# Covering a greasy helical surface on GrpE

How does a small protein cover a long strip of hydrocarbon while accommodating the charges at its edges? That was the problem posed by GrpE from Mycoplasmatota, whose largely helical site offered phenylalanines and aliphatic side chains, bordered by lysine and acidic residues. The starting point was a 75-residue minibinder with four helices. Every structure and binding outcome here was computed, and none was measured.

The target sequence: MKEKDKDKLKEKPVEETTENTLEETKTPSTVDEKLEGIQRELEGVKDKYLRALAEMENFKKRNSEELKRERKYAAQPIADKLIDQLEVFEQALNIQTEDANFKNFLYGFKMIKDMLFNVLVDEGVKKINLVPGDAFDPNTMEPIEAIYDPNQPENTIIKVVKNGYMFKDRLLRPVTVVINQKPETEEQSETKNENLDGNVA

The starting binder: SEEAALRLYAEIFRQLLRFARGGSRVARRALRELRRALSQQFSERQTERLVRAFRAFGSEDDFREFARLARRVAQ

The two are predicted to dock like this:
């Protein structure tokens, strides 16, 4: 029924310590009080140590997951810098030139450009596929112009102006589109005309 | 124009070099593929001259030298 004043019991002498027990002019009950105080401190330190170990393990786990995420997206900065330039370069390669030898040289660079783009695809770049008639989605598309075609539903895509791209599950570039919308009404124009007439009288 | 296309290509090469110096594995892979593709179309000497021109491209004179080299190599 009293097994616990024992947790450090190899040594048995209750008053045996390295510290103040050498004063031992005190009664046995005074030594017992000091021993109980030391035991409480030891238990508190053990609790703090165990909590610190647990916090350290949680911190290591969280850092490991964050590092994995950073590696997953490591190619995003270079993809971000290059994708627009590669598209513009492809368009420039389609330019008519009168020098057939120079045109052939530029066509060789088109093959190299395609190879560089494929490196980005291998790292997780994907072109967003859209067709005219698809519904407009503000999460992946950016309208640059509105045209009205009454034969098509409102807020659908009329055409793609500039390609959009994903990097894995992140949006890298939105698709630039022309959307189908009805024209704005004239009511805003009328408010400006009111200011002019109000002065005459 | 033809010169605008060459300027864009030189800029792409310069960006690949910057990222490769910053430790990007993707950029180093892209540079290796670029060298391989050039050496499939051009001699080793021509490839080395093109690569050197891309690294040195920083002025209008560098661009003119590159354009001249590109026209000779295309012949």
């Amino acid at each position: 029924m009293k097994e616990k004043d024992k947790d450090k019991l190899k040594e048995k002498p209750v008053e045996e310590t390295t510290e103040n027990t050498l004063e031992e002019t005190k009664t046995p009950s005074t030594v017992d009080e000091k021993l109980e105080g030391i035991q409480r401190e030891l238990e508190g330190v053990k609790d703090k140590y165990l909590r610190a170990l647990a916090e350290m393990e949680n911190f290591k786990k969280r850092n490991s997951e964050e590092l994995k995420r950073e590696r997953k997206y490591a190619a995003q900065p270079i993809a971000d810098k290059l994708i627009d330039q590669l598209e513009v370069f492809e368009q420039a390669l389609n330019i008519q030139t009168e020098d057939a030898n120079f045109k052939n040289f530029l066509y060789g660079f088109k093959m190299i450009k395609d190879m560089l783009f494929n490196v980005l695809v291998d790292e997780g770049v994907k072109k967003i596929n859209l067709v005219p008639g698809d519904a407009f989605d503000p999460n992946t598309m950016e309208p640059i112009e509105a045209i009205y075609d009454p034969n098509q539903p409102e807020n659908t895509i009329i055409k793609v102006v500039k390609n959009g791209y994903m990097f894995k599950d992140r949006l890298l570039r939105p698709v630039t589109v022309v959307i189908n919308q009805k024209p704005e009404t004239e009511e805003q124009s009328e408010t400006k005309n009111e200011n002019l007439d109000g002065n005459v009288a | 124009s033809e010169e605008a296309a060459l300027r864009l290509y030189a800029e792409i090469f310069r960006q690949l070099l910057r990222f490769a110096r910053g430790g990007s594995r993707v950029a180093r892979r892209a540079l290796r593929e670029l060298r391989r593709a050039l050496s499939q179309q051009f001699s080793e000497r021509q490839t080395e001259r093109l690569v050197r021109a891309f690294r040195a491209f920083g002025s209008e004179d560098d661009f003119r030298e590159f354009a001249r080299l590109a026209r000779r190599v295309a012949q």

Each mutant carried one or more swaps in the binder and was compared with the incumbent, the best design up to that point.

## 1. p.Gln15Ser and p.Gln41Met

With p.Gln15Ser and p.Gln41Met, predicted affinity increased greatly. On binder helix 1, Gln15 had only grazed GrpE's Leu82, whereas the shorter serine hydrogen-bonded to the target's Gln85. On helix 2, position 41 traded a hydrogen bond to the backbone of GrpE's Gly108 for nonpolar contact with its Ile112. Both made chemical sense, but this pairing could not separate them. The mutant became the incumbent.

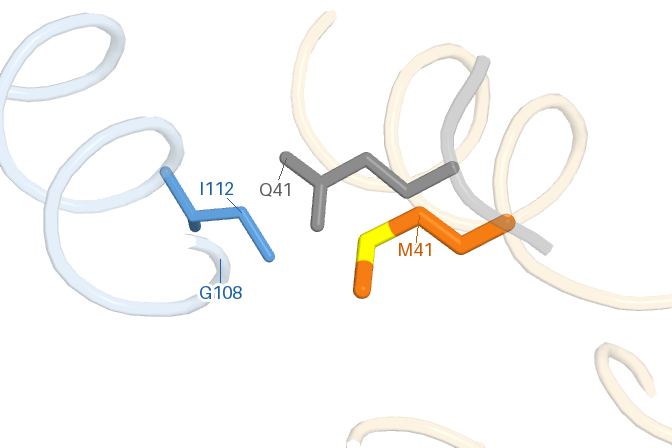
The p.Gln41Met site beside GrpE's Gly108 and Ile112, with the old side chain gray, the new one orange and target residues blue. Dashes in these pictures mark polar contacts in a single prediction; some don't hold up in repeat predictions, and the text doesn't count them.

## 2. p.Phe19Met and p.Arg71Tyr

Together, p.Phe19Met and p.Arg71Tyr were predicted to be very harmful. The binder's Phe19 had covered GrpE's Pro77, Ile78 and Lys81, while Arg71, on helix 4, had paired with the target's Asp99 and leaned on its Phe102. Losing either the ring or the charge might have mattered, but the mutant had no reliable placement to inspect.

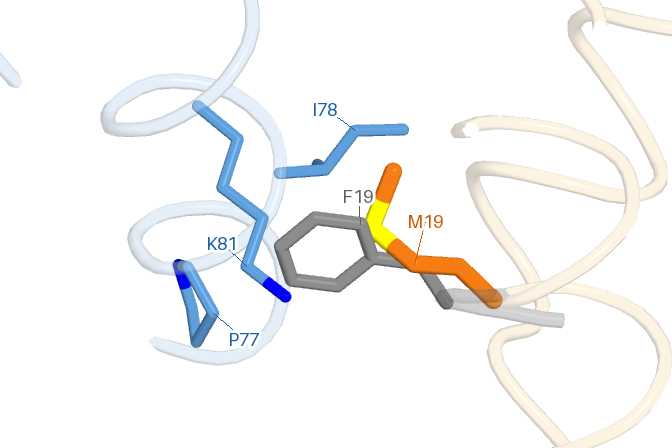
The p.Phe19Met swap near GrpE's Pro77, Ile78 and Lys81.

## 3. p.Leu8Pro

The p.Leu8Pro mutant came out ahead in the prediction. Proline kept leucine's contacts with GrpE's Val88 and Phe89 and added Ala92, although the binder's Glu2 now approached the like-charged target Asp99. Proline usually disturbs a helix, but fairly early in helix 1 its compact ring may have allowed a closer fit. This became the incumbent.

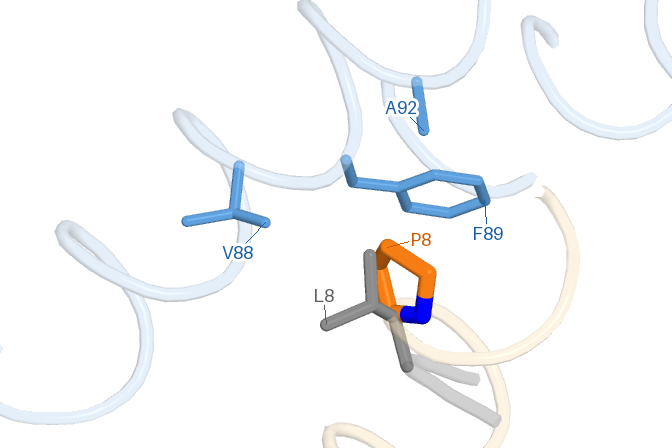
The p.Leu8Pro swap with GrpE's Val88, Phe89 and Ala92.

## 4. p.Glu2Thr and p.Val26Lys

Combining p.Glu2Thr with p.Val26Lys gave a far poorer predicted binder, with no dependable docking. Threonine removed the acid near GrpE's Asp99, from a position that also touched its Phe102. Lysine replaced a helix 2 valine resting against the target's Ile78 and Glu123. A charge beside that isoleucine could have been costly, though neither swap was tested alone.

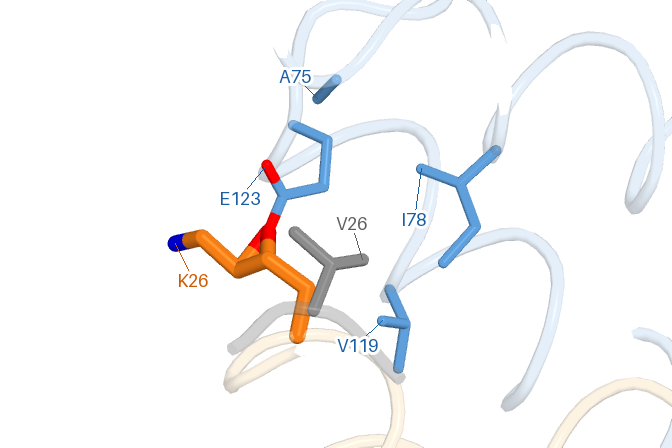
The p.Val26Lys swap among GrpE's Ala75, Ile78, Val119 and Glu123.

## 5. p.Ala37Gly

The p.Ala37Gly swap was predicted to be harmless. Alanine on helix 2 had rested on GrpE's Ile112; glycine merely brushed that residue and Met115. The methyl group apparently contributed little, and the incumbent stayed.

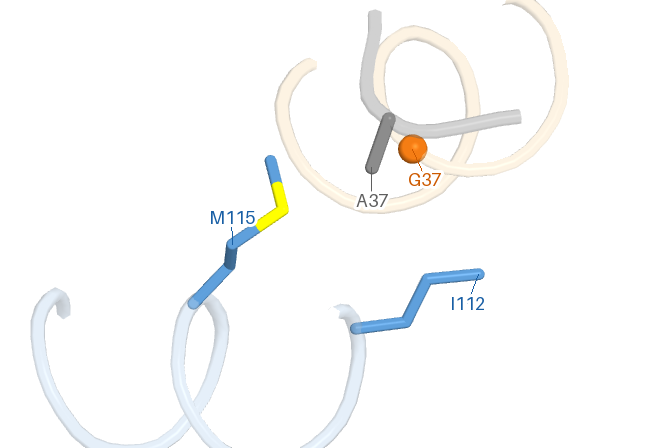
The p.Ala37Gly swap opposite GrpE's Ile112 and Met115.

## 6. p.Ala5Lys

Predicted affinity held steady with p.Ala5Lys. Alanine, early in helix 1, had hardly reached the target. Lysine lay along GrpE's Ile95 and Leu106 and hydrogen-bonded to the backbone of its Ile95 and Gln96. However, the binder's Pro8 lost the target's Ala92, so gains and losses may have cancelled. Lysine was not retained.

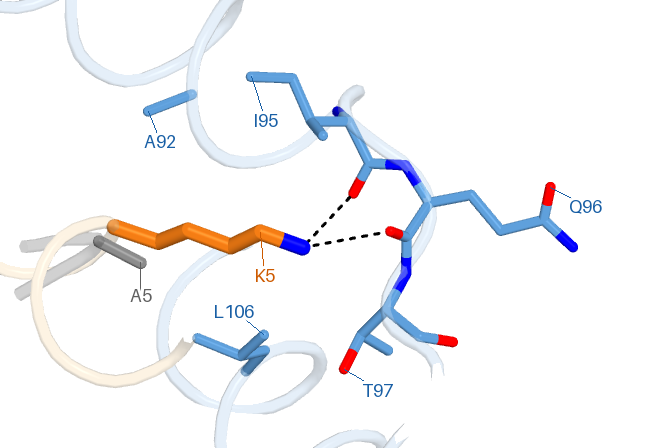
The p.Ala5Lys swap with GrpE's Ala92, Ile95, Gln96, Thr97 and Leu106.

## 7. p.Ala27Leu

With p.Ala27Leu, the modelled interface deteriorated sharply. Alanine on helix 2 had just skimmed GrpE's Ile78, and the leucine mutant could not be positioned with confidence. Crowding, against the target or within the binder, was a plausible cause.

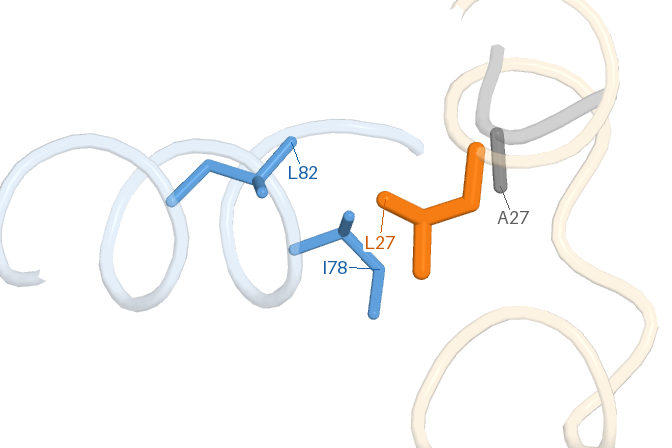
The p.Ala27Leu swap near GrpE's Ile78 and Leu82.

## 8. p.Arg25Gln

The p.Arg25Gln mutant finished level in the prediction. Neutral glutamine gave up arginine's salt bridge from helix 2 to GrpE's Glu123 and found no lasting partner. Water competes well for such peripheral charges, which may explain the indifference. The incumbent kept its arginine.

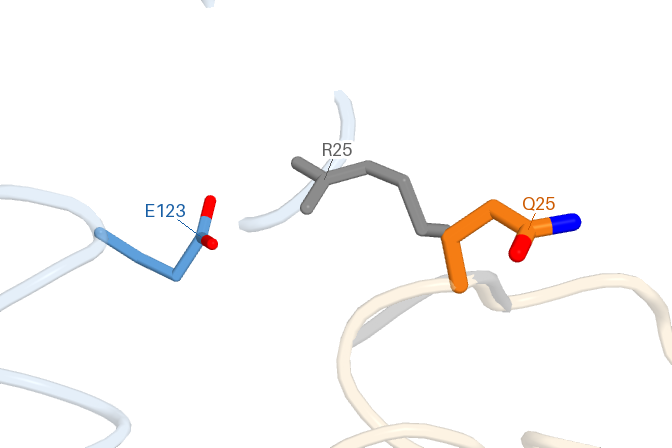
The p.Arg25Gln swap beside GrpE's Glu123.

## 9. p.Pro8Lys

Next, p.Pro8Lys came out behind in the prediction. Lysine still touched GrpE's Val88 and Phe89, but its Ala92 passed to the binder's Ala5. A long, flexible chain presumably fitted this nonpolar patch less snugly than proline.

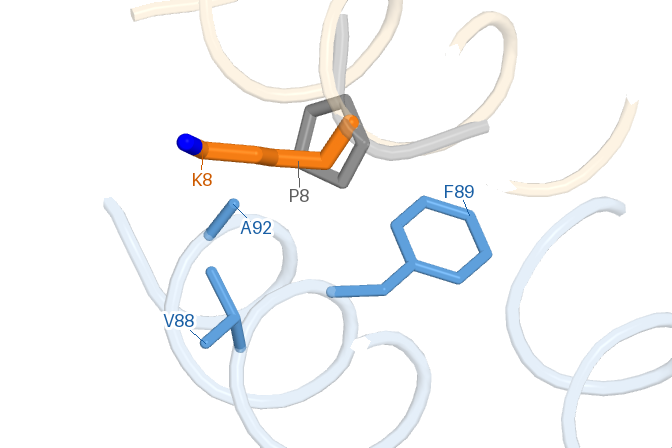
The p.Pro8Lys swap with GrpE's Val88, Phe89 and Ala92.

## 10. p.Phe42Leu

The loop swap p.Phe42Leu was predicted to be harmless. Phenylalanine had met GrpE's Phe105; leucine turned to its Phe109 and Ile112, while the binder's Gln46 and Arg49 moved against that vacated ring. The hydrophobic surface seemed to accept either arrangement, and the incumbent stood.

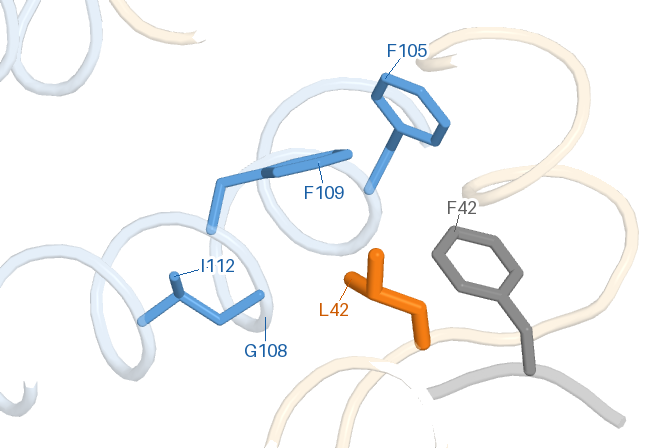
The p.Phe42Leu swap among GrpE's Phe105, Gly108, Phe109 and Ile112.

## 11. p.Tyr9Trp

The modelled interface neither improved nor deteriorated with p.Tyr9Trp. From helix 1, tryptophan kept tyrosine's contacts with GrpE's Phe89, Phe109 and Ile112 and also reached Leu116. There was apparently room for a larger ring but no reward, so tyrosine stayed.

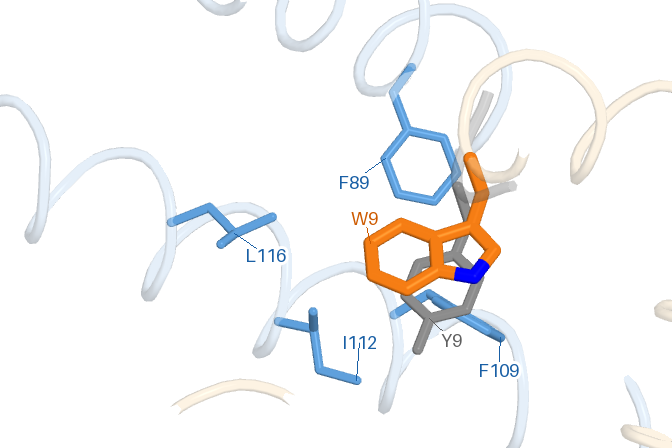
The p.Tyr9Trp swap with GrpE's Phe89, Phe109, Ile112 and Leu116.

## 12. p.Val26Tyr, p.Ala37Phe and p.Met41His

Predicted affinity decreased when p.Val26Tyr, p.Ala37Phe and p.Met41His were combined on helix 2. Tyrosine extended valine's reach to GrpE's Leu82, Val119 and Leu120, and phenylalanine added its Met111. Histidine, however, abandoned the target's Gly108 and Ile112, and the binder's Leu16 lost GrpE's Leu82. The rings may have displaced useful packing, but no single swap could be blamed.

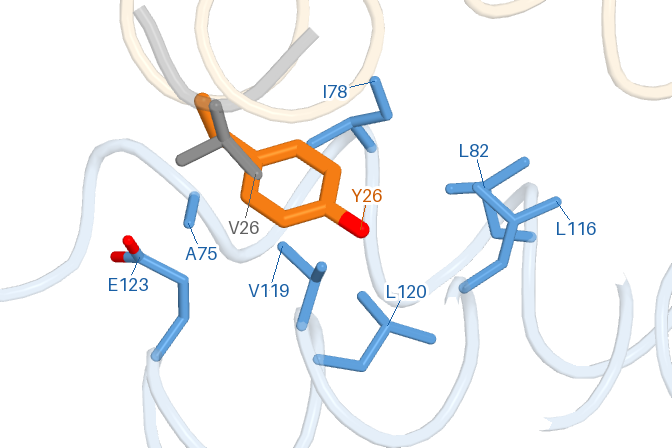
The p.Val26Tyr swap among GrpE's Ala75, Ile78, Leu82, Leu116, Val119, Leu120 and Glu123.

## 13. p.Pro8Gln

The p.Pro8Gln mutant was a poorer predicted binder. Like leucine and lysine, glutamine touched GrpE's Val88 and Phe89 but missed Ala92. Nonpolar, charged and neutral polar chains had now all trailed proline, suggesting that shape mattered more than polarity.

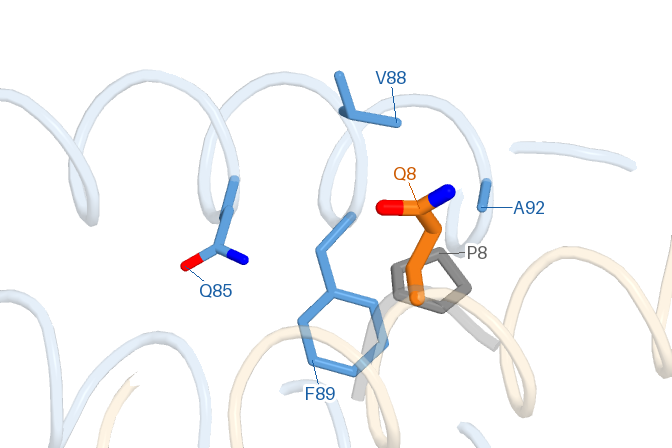
The p.Pro8Gln swap with GrpE's Gln85, Val88, Phe89 and Ala92.

## 14. p.Pro8Leu and p.Ser15Gln

The double reversion p.Pro8Leu and p.Ser15Gln fell far behind in the prediction, leaving no trustworthy binding geometry. It removed both the proline against GrpE's Ala92 and the serine bonded to its Gln85. Because the first mutant had docked well with leucine at binder position 8, the collapse implicated the loss of serine. The binder's Met41 alone was apparently insufficient.

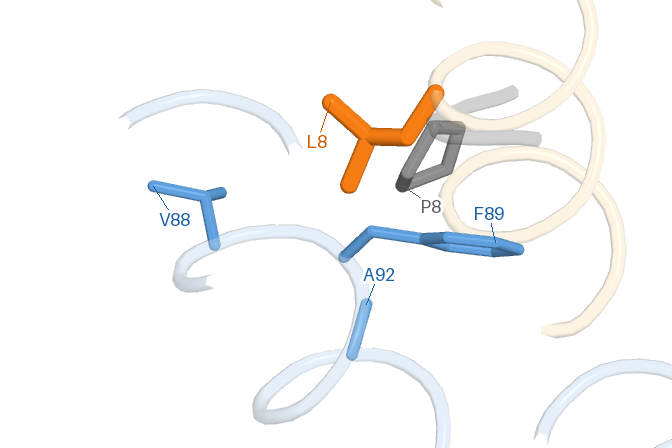
The p.Pro8Leu swap near GrpE's Val88, Phe89 and Ala92.

## 15. p.Ala27Trp

The p.Ala27Trp swap was predicted to be severely harmful. As with leucine, enlarging the alanine beside GrpE's Ile78 left the binder's placement uncertain. That reinforced the inference that this position had little spare room.

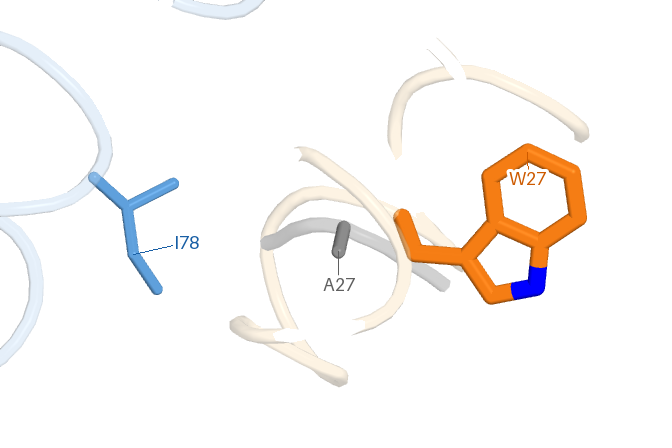
The p.Ala27Trp swap beside GrpE's Ile78.

## 16. p.Tyr9Phe, p.Ala37Gly and p.Gln40Arg

With p.Tyr9Phe, p.Ala37Gly and p.Gln40Arg, the modelled interface improved. Phenylalanine shed the hydroxyl and kept GrpE's Phe89 and Phe109, though not Ile112. Glycine again loosened contact with that isoleucine, and arginine grazed the target's Met111 where glutamine had had no steady partner. Meanwhile, the binder's Leu34 gained GrpE's Leu116, and its Arg36 gained the target's Met115.

Helix 2 may have settled differently, but the contacts did not single out a cause, and glycine alone had been neutral. All three swaps entered the new incumbent.

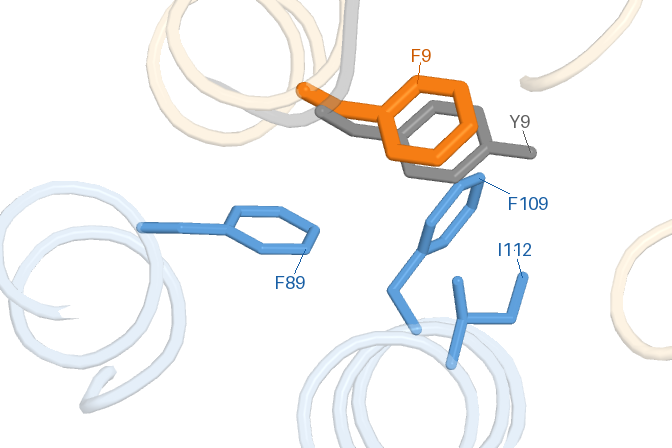
The p.Tyr9Phe swap with GrpE's Phe89, Phe109 and Ile112.

## 17. p.Leu16Ala and p.Ser24Asp

Pairing p.Leu16Ala with p.Ser24Asp left predicted affinity essentially unchanged. Alanine on helix 1 surrendered leucine's contact with GrpE's Leu82, while the loop aspartate pressed more closely than serine against the target's Ile78. The effects may have been small or offsetting, and neither swap was kept.

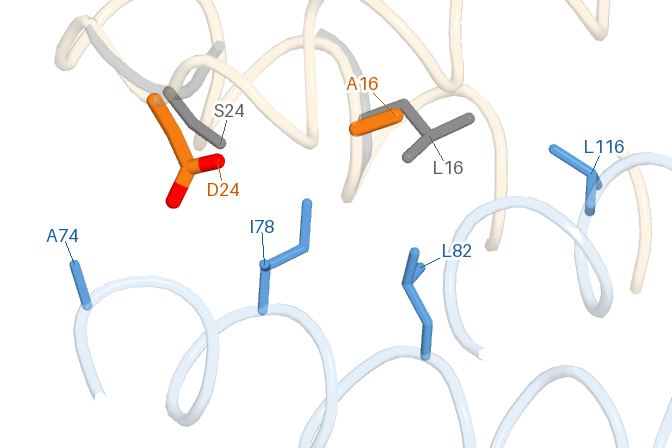
The p.Leu16Ala and p.Ser24Asp swaps with GrpE's Ala74, Ile78, Leu82 and Leu116.

## What the predictions favored

The best design was mutant 16, carrying p.Leu8Pro, p.Tyr9Phe, p.Gln15Ser, p.Ala37Gly, p.Gln40Arg and p.Gln41Met. It was a far better predicted binder than the starting design, with a confidently modelled interface.

Its sequence: SEEAALRPFAEIFRSLLRFARGGSRVARRALRELRRGLSRMFSERQTERLVRAFRAFGSEDDFREFARLARRVAQ

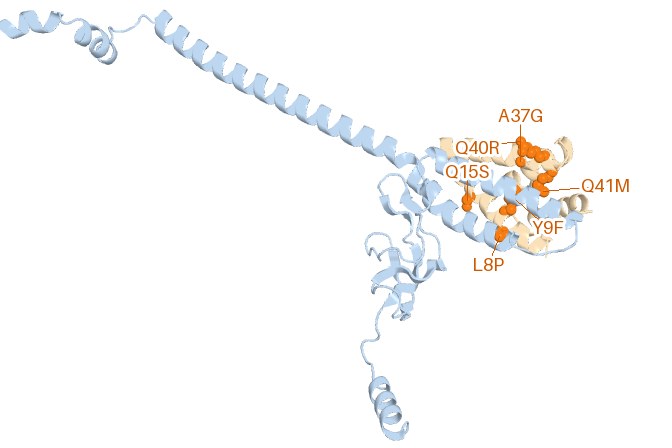
The final complex, with GrpE pale blue, the binder pale orange and side chains that differ from the start as orange spheres.

The predictions favored a broad hydrophobic face. The binder's Phe9, Ile12, Leu38, Met41 and Phe42 covered the region around GrpE's Phe89, Phe105 and Phe109, with support from helix 4. At the other end, the binder's Phe19 and Val26 met the target's Ile78, and its Arg29 paired with GrpE's Asp122.

The clearest preferences in the binder were for compact side chains: proline at 8 against GrpE's Val88, Phe89 and Ala92, a small hydrogen-bonding serine at 15 facing its Gln85, and alanine at 27. Binder position 9 accepted several aromatics, position 42 took either hydrophobe tried, and the salt bridge from 25 appeared dispensable.

The predictions argued against bulk at binder position 27, flexible chains at 8 and, less firmly, charge or large rings at 26 or replacement of Phe19. Extra contacts alone did not ensure a better modelled interface; close fit appeared to matter more.